Scientist: How can a binder cover a hydrophobic patch while accommodating the charged side chains and exposed backbone around it? That is the problem at this site on NtaB, a bacterial FMN reductase (NADH).

The target sequence is: MSNLWTNQDLDPAMLRKAFGVFPTGVVAVAAEVDGALTGLAASSFTSVSLDPPLVSFSVANTSKTWPDLRRAAHLGVTILADHHSDVCRQLAGPVDHRFDGIALKASEEGAVTLNEGLARFDTTIYREVEAGDHIIVLLELHAVEHPESGSPLIFHKSGFGRLAV

The starting minibinder is: SRDLEFLKKMIELIEEFMDEGPAAEDFIEEMLDLFEEYGGIDDEDLKEFKEYLENLKEDYPGDEDELRLALGFVINEILEKVEELVEELSQ

Here is the predicted structure of the unmutated complex.
């Protein structure tokens, strides 16, 4: 019987192609740090635990945003809606304009969430786990808001889409 | 024509990127090199795309996760625009 796995190299291009077939949602992770708004977008969000209530996302070791963002007392997490694709573009832009014109809410602890998200969480860092060229960030949830309506932003094969209804 | 050759090469790069073969940073560099080689095309959407790539290169060098999400904002619209231009030039 032939081995279906013979002669496979695990080079980065093959891995990106394989990983990219898995569609994801998108989250924004944001906070007020030293009086300034900072944040990033991530497509690696997942639920982890109900007790304690944990979610996770992964961030590259080379991220220039995470070193500042991780200093926040609390982190806001927003599950993005299908009209938020421009937020991902804007969060990739210059630090001093990342939040211009974006409707948001900041908690007293500095957690920043976006209005009209499908779900918004107030969190603190539970643990950071080294994982190769990334860090897995576990966040403990302290509050949640989720409206009953809305459609998710979908990320698949390096492009944005939406759920068909 | 030379414009048609440029646009067809753009489609190849975009489709390879959407199939997630290249790193986002390599895609940006290859696309900017293509614009420079051919001098671009007098189209406002493509000029804006070039400028967007230049800004991403300056703002997030080496940040693959964020670069890929930022490109996701524009990539489908640019592919549609380039395919439209190819069809127009092929008539």
């Amino acid at each position: 019987m032939s081995n279906l796995w013979t002669n496979q190299d695990l080079d980065p291009a093959m891995l990106r192609k394989a990983f990219g077939v898995f569609p994801t949602g998108v989250v924004a992770v944001a906070a007020e740090v030293d009086g300034a708004l900072t944040g990033l977008a991530a497509s690696s969000f997942t639920s982890v635990s109900l007790d304690p209530p944990l979610v996770s996302f992964s961030v590259a070791n080379t991220s220039k945003t995470w070193p500042d963002l991780r200093r926040a007392a609390h982190l806001g997490v927003t599950i993005l809606a299908d009209h938020h694709s421009d937020v991902c573009r804007q969060l990739a832009g210059p630090v001093d304009h990342r939040f211009d014109g974006i409707a948001l809410k900041a908690s007293e602890e500095g957690a920043v969430t976006l209005n009209e998200g499908l779900a918004r969480f107030d969190t603190t860092i539970y643990r950071e786990v080294e994982a190769g060229d990334h860090i897995i960030v576990l966040l403990e949830l302290h509050a949640v808001e989720h409206p009953e309506s809305g459609s998710p932003l979908i990320f698949h094969k390096s492009g944005f889409g939406r759920l068909a209804v | 024509s030379r414009d048609l050759e440029f646009l067809k090469k753009m489609i190849e790069l975009i489709e390879e990127f959407m199939d997630e073969g290249p790193a986002a940073e390599d895609f940006i560099e290859e696309m900017l090199d293509l614009f420079e080689e051919y001098g671009g095309i007098d189209d406002e959407d493509l000029k804006e795309f070039k400028e967007y790539l230049e800004n991403l290169k300056e703002d997030y060098p080496g940040d693959e996760d964020e670069l890929r999400l930022a490109l996701g904002f524009v990539i489908n619209e640019i592919l549609e625009k380039v395919e439209e231009l190819v069809e127009e030039l092929s008539q």

Colleague: The structures and binding outcomes here are all predictions, with no measurements behind them. Each step edits the working design, meaning the best so far, and is judged against it.

Scientist: Binder Phe73, in helix 4, rests against target Ser85, Asp86 and Arg89. Does Phe73Leu compromise recognition of the target?

Colleague: Yes, predicted recognition is compromised, so Phe73 stays. Leucine trades target Asp86 for Cys88 and Phe160, and its backbone hydrogen-bonds to Arg89. Binder Glu77 gains a salt bridge to that arginine, while binder Arg68 loses target Phe155. These mixed changes don't explain the decline.

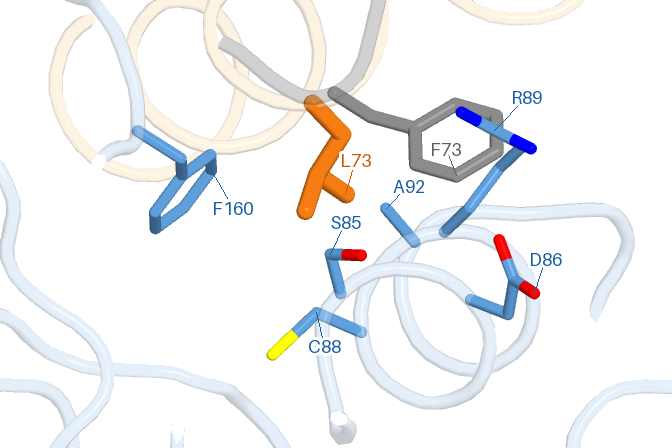
Phe73Leu, with the old side chain gray, the new one orange, and target residues including Ser85, Arg89 and Phe160 blue. The close-ups each come from a single predicted structure, whose polar contacts are dashed; only those that persist from model to model count as bonds in the text.

Scientist: Binder Ala23 grazes target Arg16. Binder Arg68 lies near that like charge, touches target Phe155 and hydrogen-bonds to Ser158. Binder Leu69 sits among target Val26, Ala41, Ala42, Phe155 and Phe160. Would Ala23Ser/Arg68Lys/Leu69Ile make binding worse or better?

Colleague: Neither, as modelled, so the edits aren't kept. Ser23 and Lys68 only skim the target, while Ile69 retains leucine's partners and adds target Ser43 and Cys88. Another branched hydrophobic residue probably suits this pocket, though the edits could offset one another.

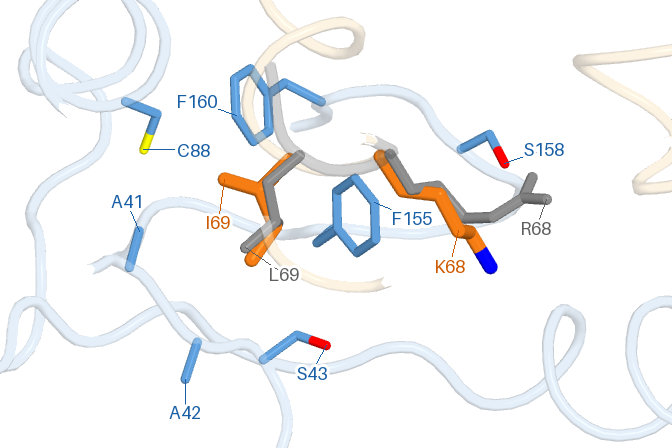
Leu69Ile and Arg68Lys beside target Ala41, Ala42, Phe155, Ser158 and Phe160.

Scientist: With binder Leu69 in that same pocket, does Leu69Glu bring about stronger binding than the working design's?

Colleague: No, predicted binding weakens greatly, and leucine stays. The binder can't be placed reliably, so its new contacts are unknown. The likely cost is stripping water from a carboxylate to bury it among nonpolar groups.

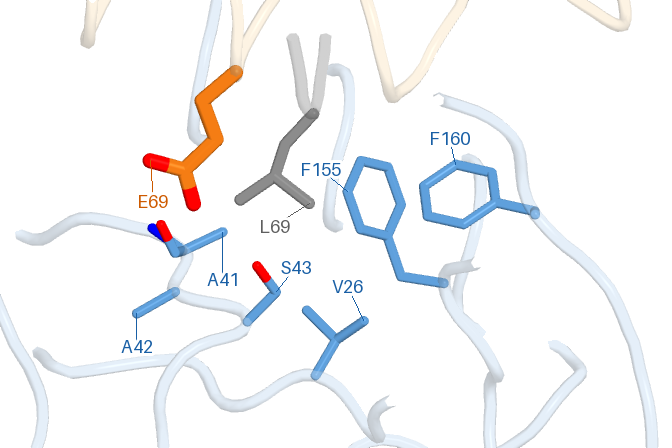
Leu69Glu with target Val26, Ala41, Ala42, Phe155 and Phe160.

Scientist: Binder Met18 brushes target Lys157 and Ser158, binder Pro61 brushes target Lys64, and Leu69 occupies the pocket. Quick check on Met18Ser/Pro61Glu/Leu69Met: gain, loss, or wash?

Colleague: A predicted loss, so none carries forward. Ser18 stays marginal, and Glu61 meets target Lys64 and Val95, but binder Gly62 loses its hydrogen bond to target Thr62. Met69 no longer reaches target Val26. Flexible, unbranched methionine may fit less snugly, although its effect isn't isolated.

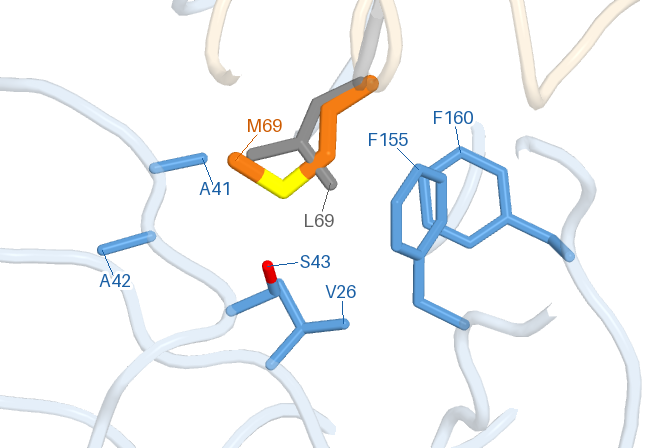
Leu69Met with target Val26, Ala41, Ala42, Phe155 and Phe160.

Scientist: Gly21, in a binder loop, hydrogen-bonds through its backbone to target Arg16. Is Gly21Val an upgrade?

Colleague: No, it's a sideways move in the predictions, and glycine stays. Valine keeps the bond and leans on target Arg16 and Lys17, but binder Phe17 and Glu20 give up some packing. The gains and losses plausibly cancel.

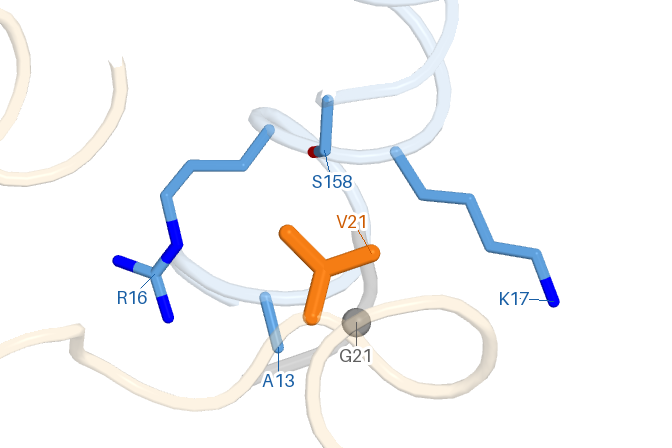
Gly21Val beside target Ala13, Arg16, Lys17 and Ser158.

Scientist: Binder Asp65 hydrogen-bonds to target His134, while binder Asp19 and Leu71 lightly touch target Lys17 and Ser158, respectively. Does Asp19Gly/Asp65His/Leu71Tyr compromise recognition?

Colleague: Yes, computed recognition suffers, and the set is dropped. Gly19 and Tyr71 remain peripheral, while His65 lies against target His134 without the hydrogen bond. Losing that bond may matter, as may putting flexible glycine in a helix, but this step can't separate them.

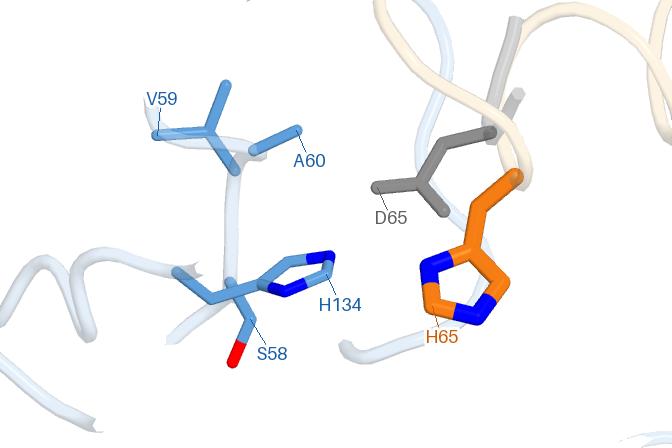
Asp65His beside target Ser58, Ala60 and His134.

Scientist: Asp59, in the binder's helix 3, lies against target Pro94. Does Asp59Asn bring about stronger binding?

Colleague: Yes, stronger binding is predicted, and Asn59 joins the working design. It only grazes target Ala92 and Pro94, while binder Asp65 gains hydrogen bonds to target Ser43. A neutral amide may sit more comfortably than a carboxylate beside this stretch of small nonpolar residues and backbone carbonyls.

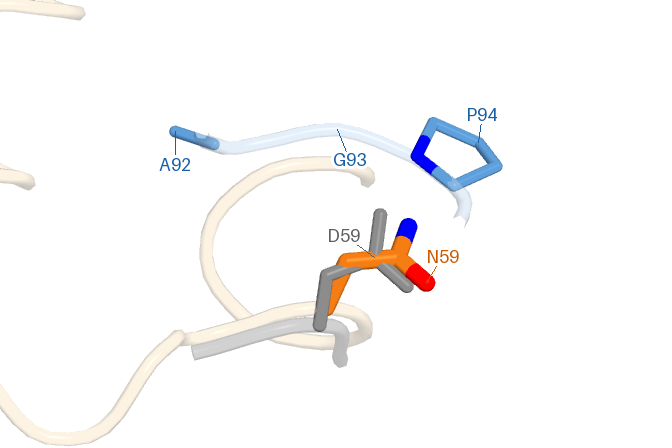
Asp59Asn beside target Ala92, Gly93 and Pro94.

Scientist: Binder Ala23 skims target Arg16, binder Asp63 hydrogen-bonds to target Ala60's backbone, and binder Phe73 covers target Ser85, Asp86 and Arg89. Is Ala23Gly/Asp63Asn/Phe73Leu a gain, loss, or wash?

Colleague: A large predicted loss, so it is discarded. Leu73 adds target Phe160, but Asn63 loses the backbone bond. Binder Asp65's bonds to target Ser43 also vanish, as does binder Asp19's salt bridge to target Lys17. Phe73Leu is unfavorable alone, and these polar losses may compound it.

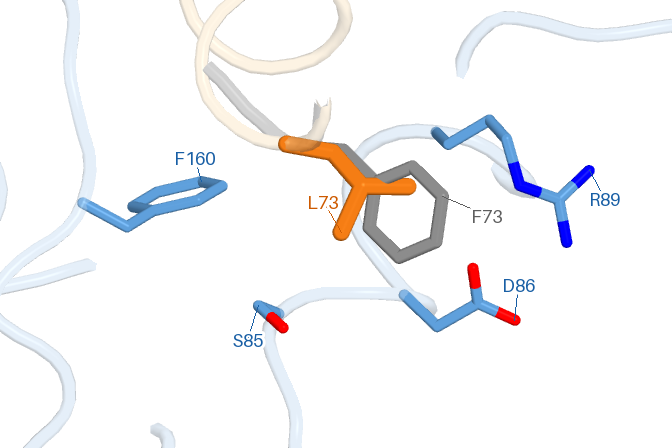
Phe73Leu with target Ser85, Asp86, Arg89 and Phe160.

Scientist: Given that salt bridge from binder Asp19 to target Lys17, is Asp19Glu an upgrade?

Colleague: No, modelled binding is about level, and aspartate stays. The longer glutamate only brushes target Lys17 and Lys157, while binder Arg68 regains target Phe155. The bridge may be worth little, as is common where water competes for the charges.

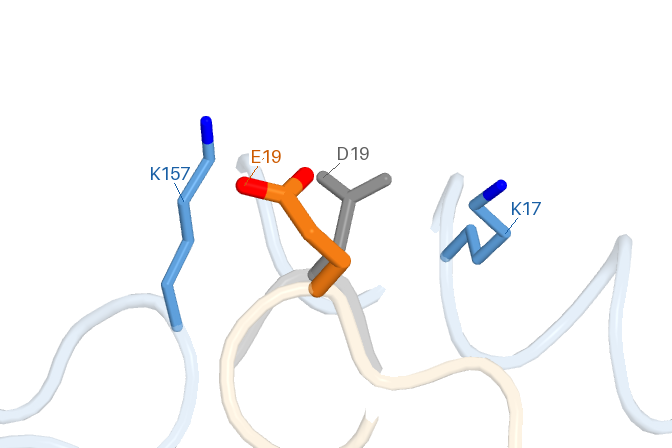
Asp19Glu beside target Lys17 and Lys157.

Scientist: Binder Glu20 touches target Arg16, Gly20 and Lys157 and hydrogen-bonds to Ser158. Binder Asn59 skims target Ala92 and Pro94, and binder Phe73 still covers target Ser85, Asp86 and Arg89. Would Glu20Trp/Asn59Arg/Phe73Asn make binding worse or better?

Colleague: Worse, by prediction, so the working design stands. Trp20 reaches target Phe155 but forfeits the Ser158 bonds. Arg59 meets target Pro94, and Asn73 hydrogen-bonds to target Ser85 and touches Phe160. Putting a charge back at binder position 59 may hurt, but any of these edits could be responsible.

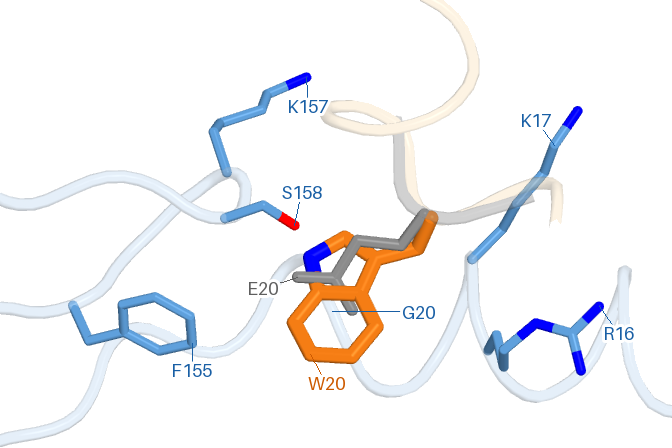
Glu20Trp with target Arg16, Lys17, Gly20, Phe155 and Ser158.

Scientist: Binder Ile28 and Asn55 have no lasting target contact, while Phe73 has those same partners. Does Ile28Val/Asn55Val/Phe73Ala bring about stronger binding?

Colleague: Yes, computed binding strengthens, and all three enter the working design. Val28 stays out of the interface, Val55 meets target Gly93 and Pro94, and Ala73 sits against target Cys88, Arg89 and Phe160. Binder Leu56 gains target Ala92, and binder Asp65 switches from target Ser43 to His134. Valine's nonpolar surface and a closer approach allowed by alanine could both help, but credit belongs to the set.

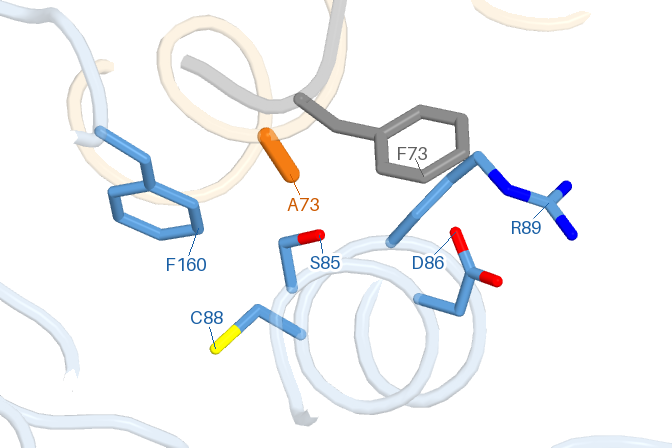
Phe73Ala with target Ser85, Cys88, Arg89 and Phe160.

Scientist: Binder Glu66 grazes target Leu40, Ala41 and Thr65. Binder Arg68 contacts target Phe155 and Ser158 near Arg16, and binder Val74 touches target Arg89. Is Glu66Gln/Arg68Ser/Val74Trp a gain, loss, or wash?

Colleague: A predicted wash, and it isn't kept. Gln66 hydrogen-bonds to target Ala41's backbone, Ser68 scarcely reaches target Phe155, and Trp74 stays on target Arg89. The new bond and relief of charge repulsion may balance arginine's lost contacts.

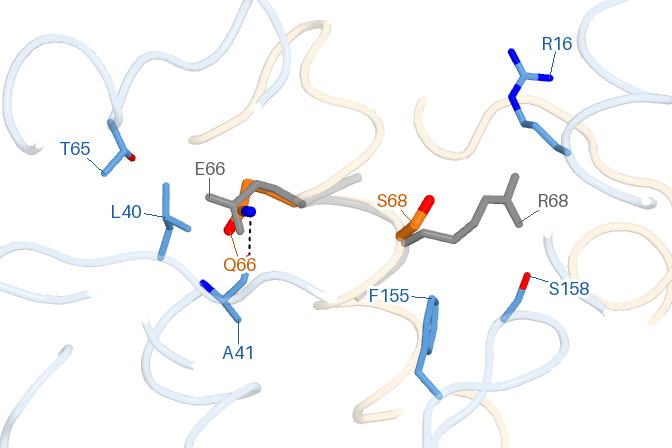
Arg68Ser and Glu66Gln with target Arg16, Ala41, Phe155 and Ser158.

Scientist: Binder Glu20 now hydrogen-bonds to target Arg16 and Ser158 and touches Lys17 and Lys157. Is Glu20Leu an upgrade?

Colleague: No, it's expected to be a sideways move, so glutamate stays. Leucine loses those bonds but lies against target Arg16, Lys17, Gly20 and Lys157. Arginine and lysine have nonpolar stems, so hydrophobic contact may substitute for polar bonding.

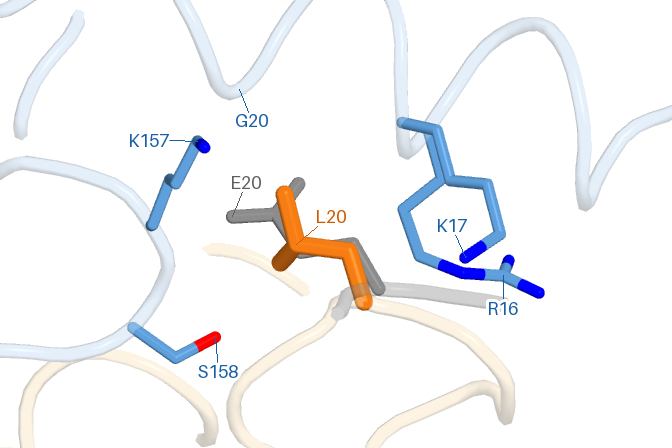
Glu20Leu with target Arg16, Lys17, Gly20, Lys157 and Ser158.

Scientist: Binder Glu64, in helix 4, makes only glancing contact with target Arg16. Does Glu64Gln compromise recognition?

Colleague: Yes, modelled recognition is compromised, and Glu64 stays. Glutamine touches target Ala60 and hydrogen-bonds to Thr62, while backbone bonds from binder Gly62 to target Thr62 and binder Glu20 to target Arg16 disappear. The amide may compete for the threonine, or the negative charge may help from a distance.

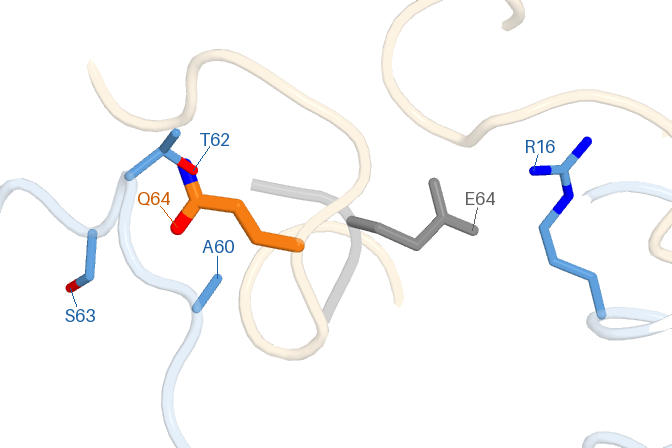
Glu64Gln with target Arg16, Ala60, Thr62 and Ser63.

Scientist: Binder Asn76 hydrogen-bonds to the backbone of target Phe160. Would Asn76Ala make binding worse or better?

Colleague: Neither, in the predictions, and asparagine remains. Alanine has no persistent contact, while binder Leu69 adds target Cys88. The hydrogen bond may do little more than repay the cost of displacing water.

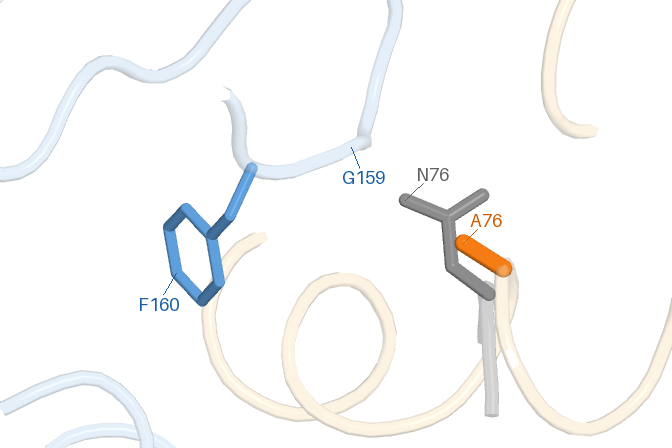
Asn76Ala beside target Gly159 and Phe160.

Scientist: Binder Leu69 nestles among target Val26, Ala41, Ala42, Ser43, Phe155 and Phe160. Does Leu69Pro bring about stronger binding?

Colleague: No, predicted binding weakens, and leucine stays. Proline retains only target Phe155, and binder Asn76 loses its bond to target Phe160. Proline probably underfills the pocket and, lacking a backbone NH, may distort helix 4.

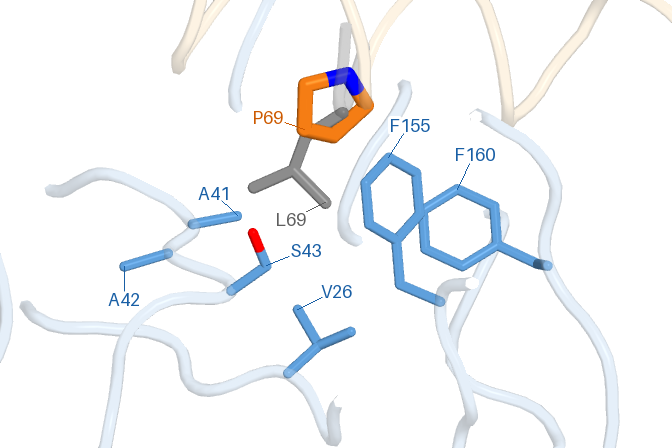
Leu69Pro with target Val26, Ala41, Ala42, Ser43, Phe155 and Phe160.

Scientist: Which design comes out best overall?

Colleague: The one carrying Ile28Val/Asn55Val/Asp59Asn/Phe73Ala. Its predicted binding is far better than the start's, and its interface is modelled with confidence.

Its sequence is: SRDLEFLKKMIELIEEFMDEGPAAEDFVEEMLDLFEEYGGIDDEDLKEFKEYLEVLKENYPGDEDELRLALGAVINEILEKVEELVEELSQ

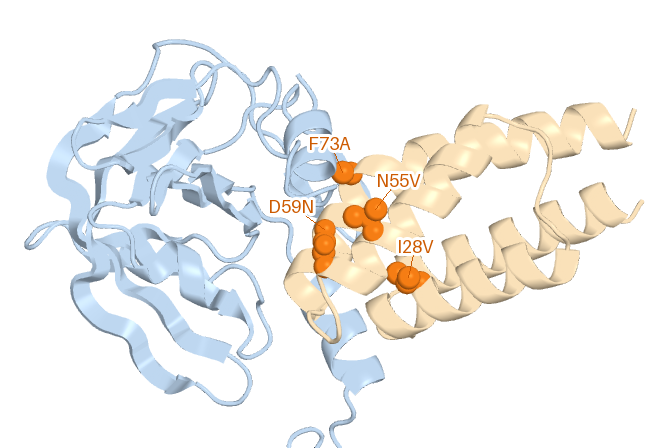
The final complex, with the target pale blue, the binder pale orange, and side chains that differ from the start as orange spheres.

Scientist: So what does this target want from a binder?

Colleague: The predictions favor a branched hydrophobic anchor at binder position 69, in the pocket lined by target Val26, Ala41, Ala42, Phe155 and Phe160. Leucine fits, and isoleucine appears tolerated. They favor neutral asparagine at binder position 59, which in the final complex hydrogen-bonds to the backbone of target Ala92 and Gly93, and glutamate over glutamine at binder position 64. Small nonpolar binder residues Val55 and Ala73 are favored as a set with Val28. Binder Asp63 and Asp65 look worth keeping, though that evidence comes from combined edits. Binder positions 19, 20, 21 and 76 each tolerate a substitution.

The predictions argue against glutamate or proline at binder position 69, more tentatively methionine, and against leucine at 73. They also caution against judging an edit by its new contacts alone, since these often come at the expense of others nearby.